Antibody variants against a RelE/ParE family toxin

The target is a bacterial type II toxin-antitoxin system RelE/ParE family toxin: MRTHKLKILTSAQRELEEIALVHLGLVGPDSARNITDKSLESLERLKTFPLSGSIPRDRVIREAGYRYVISGKYIGVYRLIGNTVFVYHIVHGATDYPRLLKDLENTPE

The starting antibody Fv, its heavy chain (HC) and light chain (LC) each numbered sequentially: VH: EVQLVQSGAEVKKPGSSVKVSCKASGGTSSIPAISWVRQAPGQGLEWMGGIDTIRGTTNYAQKFQGRVTITADESTSTAYMELSSLRSEDTAVYYCARPLIFIPESLYSWGQGTLVTVSS VL: NFMLTQPHSVSESPGKTVTISCTRSSGSISSSYVYWYQQRPGSAPTTVIYRSSIDMSGVPDRFSGSIDSSSNSASLTISGLKTEDEADYYCQSHDKSLNTLVFGGGTKLTVL

Modelled complex:
Amino acid sequence: MRTHKLKILTSAQRELEEIALVHLGLVGPDSARNITDKSLESLERLKTFPLSGSIPRDRVIREAGYRYVISGKYIGVYRLIGNTVFVYHIVHGATDYPRLLKDLENTPE
Amino acid sequence: EVQLVQSGAEVKKPGSSVKVSCKASGGTSSIPAISWVRQAPGQGLEWMGGIDTIRGTTNYAQKFQGRVTITADESTSTAYMELSSLRSEDTAVYYCARPLIFIPESLYSWGQGTLVTVSS
Amino acid sequence: NFMLTQPHSVSESPGKTVTISCTRSSGSISSSYVYWYQQRPGSAPTTVIYRSSIDMSGVPDRFSGSIDSSSNSASLTISGLKTEDEADYYCQSHDKSLNTLVFGGGTKLTVL
């Protein structure tokens, strides 16, 4: 089985930290640790199964090659480019992530 | 992007104490955790201990238990490491390092290091 | 508690590939994640491999990390070696029972 590289972009790192801070404030430090670990674990599986993520309904985003994985109420938005899985966002599942990706209009579609 | 800035180099006599500071700036939160790692001349990295400000806990390597005290001041985003009963073998560069939030076993951002020289 | 053992030094020519090992003395290498740090002469360490195999933003694609359970070791592999890769490299893991961090002894990489 081919193993891919996983790279978590700065935007996704910040978003994961923000999510963990919300869990810390509302629930406690164990919840913040658990959500961080679970989110990273779901992304780490993409190193072996990079195409296992869900396919977005938005046509532009789908045709650009974006996929997402679900971890509880959160999703990790990623794209396979070459042998590398790039994680762009880690956000609440209700977030309009297609708009976030399209706001980078000057990036490849 | 969290940046860690440490206090300046120190020269100390055997038997005295040293207190090194580590001030954090940037990022979305205060200092949730800080580790202290030292490196003697020509030697490898050695973990001394750390503080988790979220849980209010400290943890020390057994070698330094009883000689090291790690504290933090959240109002100034500054952590401190105090090492007492200094010996010549404590001459080293002392680094502070910050993990990513809630993964305290990782070290992500590093301070520039503080040289502490212990000599008579 | 456990130790992490690294070779003292490795060397290789520009453009080639090198692998630096990190062997755990007791307990499974897979029981905790392994982190890798690069330290250039006169500089503070920087993190190059996160959670055994994640490349952080800003780390060149030629750096990769892996785990080998059969030899109870982690590895840092650097392909397409450049002279700027000449540095000391440290592995680090977590002792969950003591809640302490354990560093390997470090490996000096020379690029000839």

Every structure and binding outcome here is a computed prediction, not a measurement.

Design 1. What happens with HC R to I at position 55, HC E to V at position 105 and LC S to K at position 57? HC R55 touches target P29 and pairs with D30, HC E105 pairs with target R33, and LC S57 grazes target I8, T10 and Q13.

Result: The design greatly underperforms the start in silico and cannot be placed reliably. Losing the salt bridges may contribute, but no change is isolated. The start remains the parent.

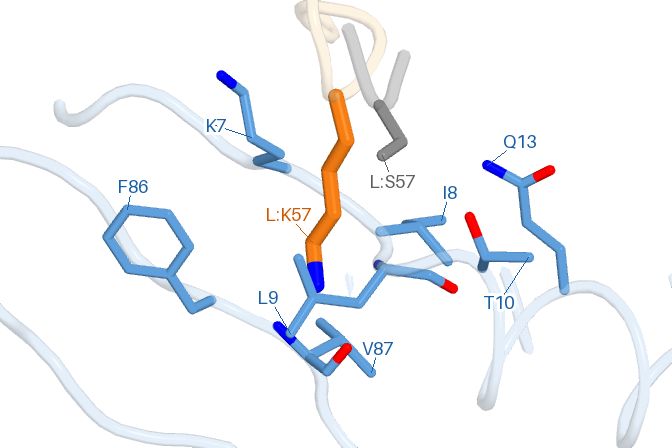
LC S to K at position 57, overlaid on the parent's pose near target I8, T10 and Q13, with the old side chain gray, the new orange and the target blue. Dashes in these pictures mark polar contacts in a single prediction; the text follows the consensus of the predictions, so the two can differ.

Design 2. HC I101 rests against target L21. What follows from HC I to H at position 101, with HC E to S at position 105, the partner of target R33?

Result: Affinity is expected to fall sharply, so the parent stays. No dependable structure emerges, though giving up both a hydrophobic contact and a salt bridge is a plausible cause.

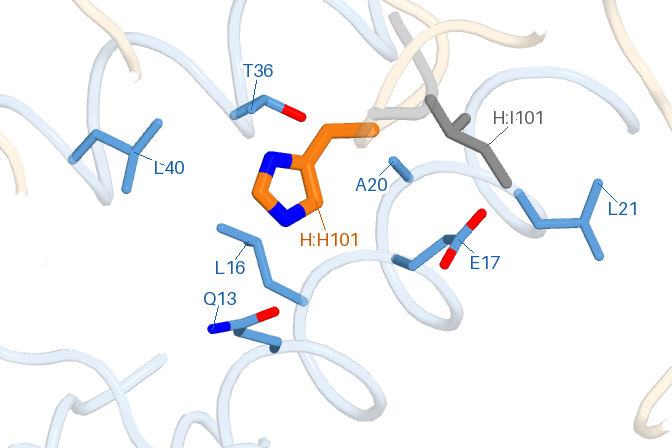
HC I to H at position 101, near target L16, A20 and L21.

Design 3. LC Y33 only brushes target E44. How does LC Y to D at position 33 fare?

Result: The change is expected to help, and this becomes the parent. LC D33 makes no lasting contact. Elsewhere, HC I103 meets target R33 and LC R51 loses its salt bridge to target E44. These contacts do not clearly explain the gain.

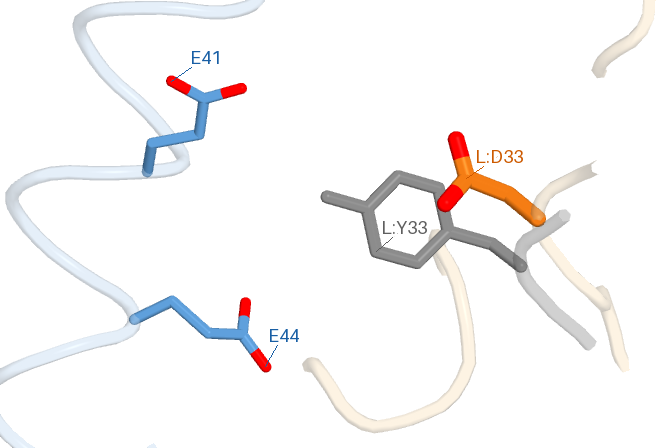
LC Y to D at position 33, near target E41 and E44.

Design 4. What about LC R to G at position 51 with LC S to D at position 53? LC R51 pairs with target D37 and touches L40, while LC S53 hydrogen-bonds to target K47.

Result: Together they are expected to hurt badly and are dropped. The antibody shifts, LC G51 holds nothing, and LC D53 pairs with target K47 but sits near E44. A more negative loop probably suits this largely acidic patch poorly.

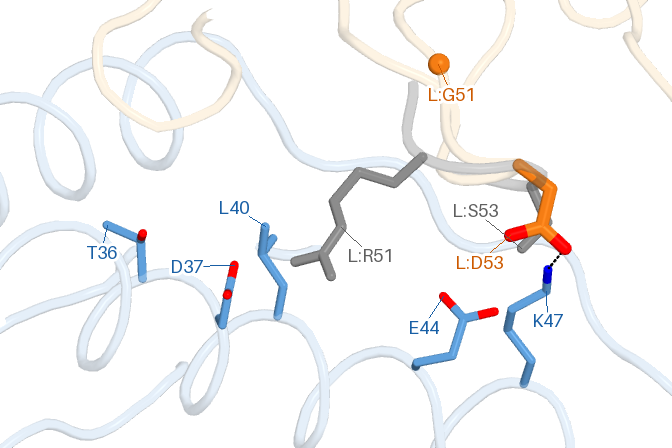
LC R to G at position 51 and S to D at position 53, near target D37, E44 and K47.

Design 5. HC F102 lies among target A20, L21, L24 and A32. LC D55 pairs with target K5, touches K7 and makes backbone hydrogen bonds to L6 and I8. What do HC F to R at position 102 and LC D to Q at position 55 do?

Result: The design falls far below the parent in silico, with no trustworthy placement. Putting a charge into a hydrophobic patch is a likely cost, although the two effects cannot be separated.

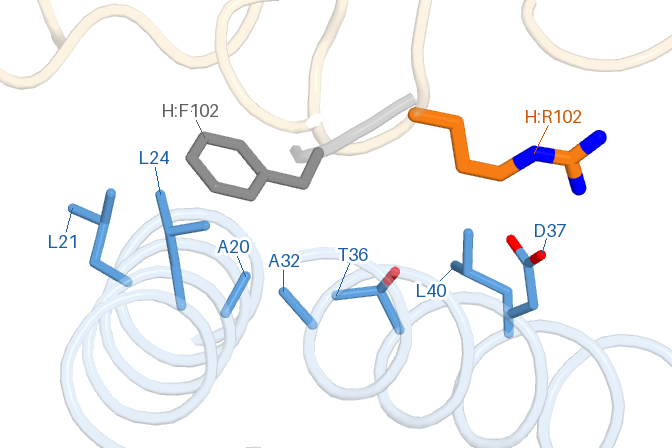
HC F to R at position 102, near target A20, L21, L24 and A32.

Design 6. LC M56 leans on target Q13. What is the effect of LC M to H at position 56?

Result: It is expected to reduce affinity, and methionine stays. LC H56 keeps no steady contact, and HC L100 also leaves target Q13. A flexible chain may fit this surface better than a rigid, polar ring.

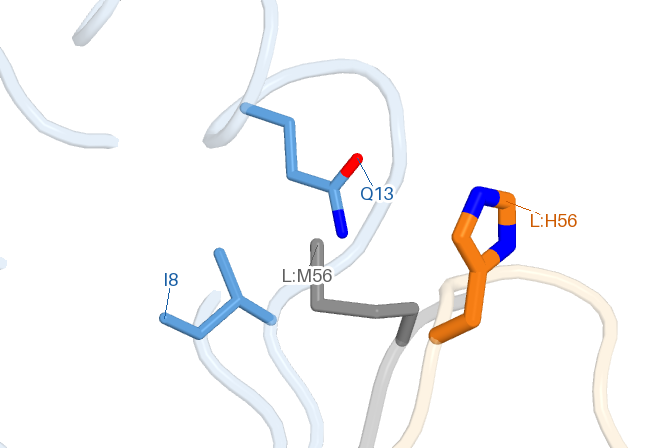
LC M to H at position 56, near target I8 and Q13.

Design 7. How does HC F to W at position 102 fare alone, where phenylalanine meets target A20, L21, L24 and A32?

Result: It underperforms severely in silico and is discarded. The modeled complex is unreliable, but tryptophan may simply be too bulky here.

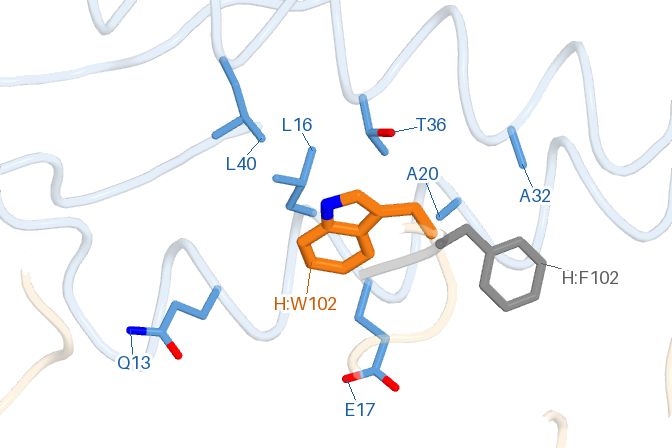
HC F to W at position 102, near target L16, A20, A32 and T36.

Design 8. What comes of HC I to Y at position 54, LC Y to W at position 50 and LC D to L at position 55? HC I54 touches target L24, framework residue LC Y50 skims target L40, and LC D55 lies along the target strand from K5 to I8, pairing with K5.

Result: The combination is expected to enhance affinity greatly and becomes the parent. HC Y54 still touches target L24, and LC W50 settles against target L40. LC L55 gives up the salt bridge but lies against target K5 and K7, keeping the backbone bonds. Better nonpolar packing may explain the gain, though no single change can be credited.

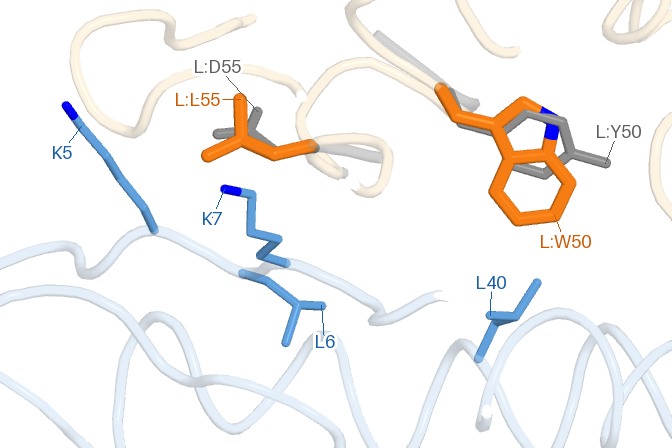
LC D to L at position 55 and Y to W at position 50, near target K5, L6, K7 and L40.

Design 9. HC R98 and HC E105 form salt bridges with target E17 and R33, respectively. What happens with HC R to E at position 98 and HC E to D at position 105?

Result: The changes are expected to hurt and are not kept. Both bridges disappear. Presumably the reversed charge cannot partner target E17, and aspartate is too short to hold target R33.

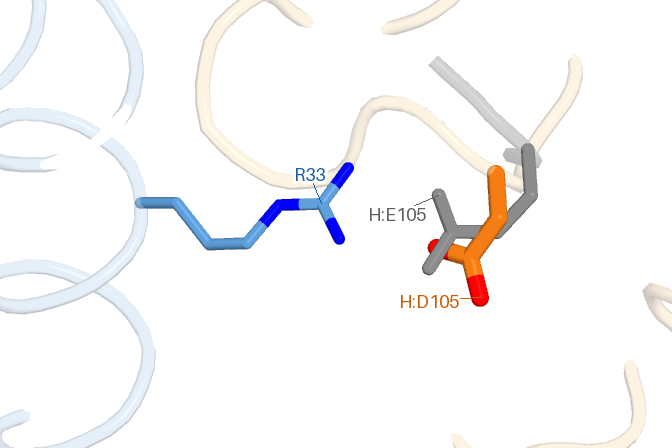
HC E to D at position 105, near target R33.

Design 10. HC Y54 touches target L24, and HC L100 touches target Q13. How do HC Y to V at position 54 and HC L to W at position 100 compare?

Result: Predicted affinity is about unchanged, and the parent stands. HC V54 meets target L24 and P29, while HC W100 reaches target I8, Q13 and L16 and hydrogen-bonds to the Q13 backbone. Losses elsewhere, including LC R51's hold on target L40 and E44, may cancel these gains.

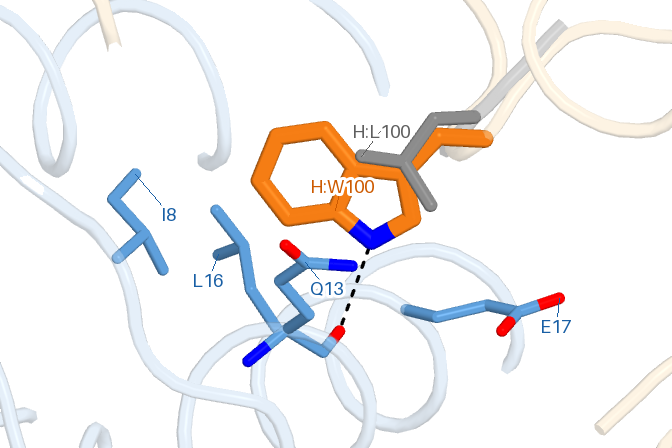
HC L to W at position 100, near target I8, Q13, L16 and E17.

Design 11. What about HC R to L at position 55 and HC E to R at position 105, where the old residues pair with target D30 and R33, respectively?

Result: This is expected to reduce affinity greatly and is set aside. HC L55 retains only the contact with target P29. HC R105 pairs with target D37 but lies against the positively charged R33. The new bridge apparently cannot replace those lost.

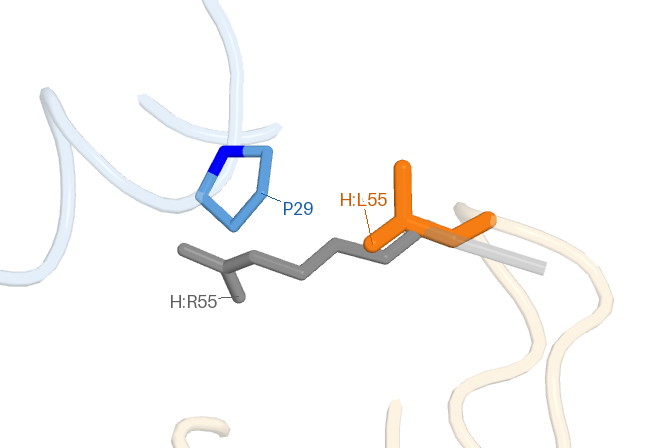
HC R to L at position 55, near target P29, with the parent overlaid on the new pose.

Design 12. LC R51 now pairs with target D37 and E44, touches L40 and sits near R33, a like charge. What does LC R to L at position 51 do?

Result: Leucine underperforms in silico, so arginine stays. LC L51 touches only target L40, suggesting that the salt bridges outweigh any repulsion from target R33.

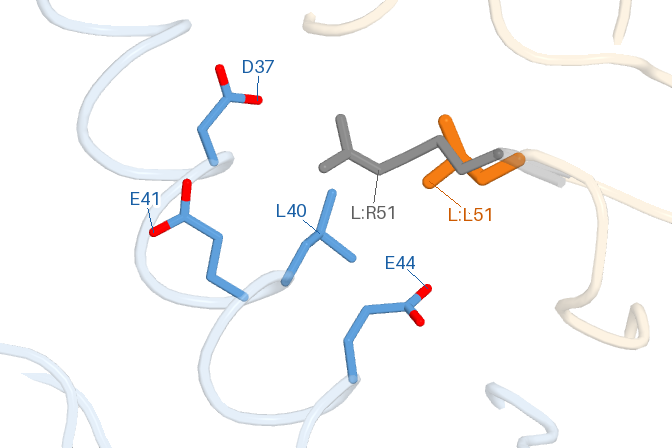
LC R to L at position 51, near target D37, L40 and E44.

Design 13. HC F102 now contacts target L24, P29 and A32, and HC I103 contacts target R33 and T36. What follows from HC F to Y at position 102 and HC I to E at position 103?

Result: The design outperforms the parent in silico and replaces it. HC Y102 keeps target L24 and P29, while HC E103 sits near the like-charged target D37, so local contacts offer little explanation. The gain may lie elsewhere, as HC P32, HC I101 and LC W50 newly meet target L24, A20 and I8, respectively.

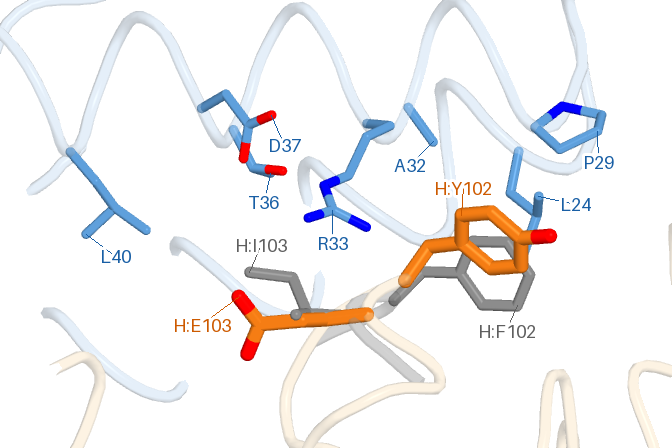
HC F to Y at position 102 and I to E at position 103, near target L24, P29, R33 and D37.

Design 14. HC R55 still touches target P29 and pairs with D30. How does HC R to V at position 55 fare alone?

Result: It roughly ties in silico, and the parent is retained. HC V55 only grazes target P29, so the bridge to D30 seems dispensable. This points toward HC position 105 in design 11, although the parents differ.

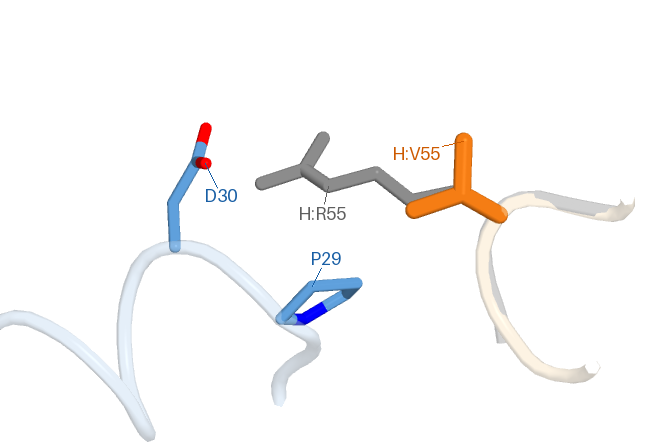
HC R to V at position 55, near target P29 and D30.

The best overall is design 13, which also carries the changes from designs 3 and 8 and far outperforms the start in silico: VH: EVQLVQSGAEVKKPGSSVKVSCKASGGTSSIPAISWVRQAPGQGLEWMGGIDTYRGTTNYAQKFQGRVTITADESTSTAYMELSSLRSEDTAVYYCARPLIYEPESLYSWGQGTLVTVSS VL: NFMLTQPHSVSESPGKTVTISCTRSSGSISSSDVYWYQQRPGSAPTTVIWRSSILMSGVPDRFSGSIDSSSNSASLTISGLKTEDEADYYCQSHDKSLNTLVFGGGTKLTVL

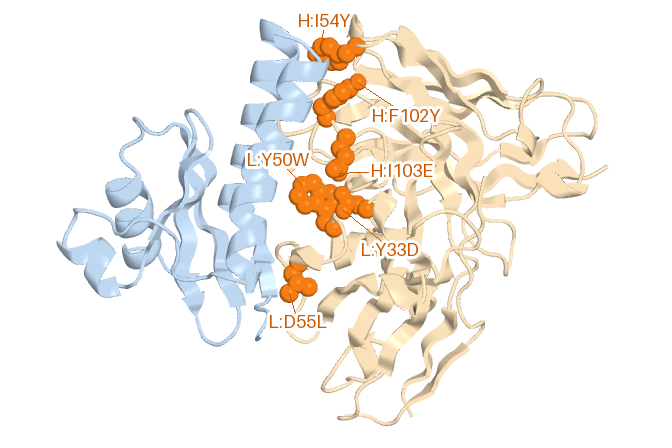
The final complex, with the target pale blue, the antibody pale orange and side chains that differ from the start as orange spheres.

Along the target's helices, the predictions favor arginine at LC 51 beside target D37 and, less certainly, glutamate at HC 105 for target R33 and arginine at HC 98 for target E17. They also favor nonpolar contact from HC I101, a single aromatic ring at HC 102 near target L24, and methionine at LC 56 against target Q13. LC W50 on target L40, HC Y54 on target L24 and LC L55, bonded to the target strand's backbone, are favored as a set, while LC D33 helps without a steady contact.

The predictions argue against tryptophan, and probably arginine, at HC 102, histidine at LC 56 and loss of charge at LC 51. Every design replacing HC E105 also underperforms, though always alongside other changes.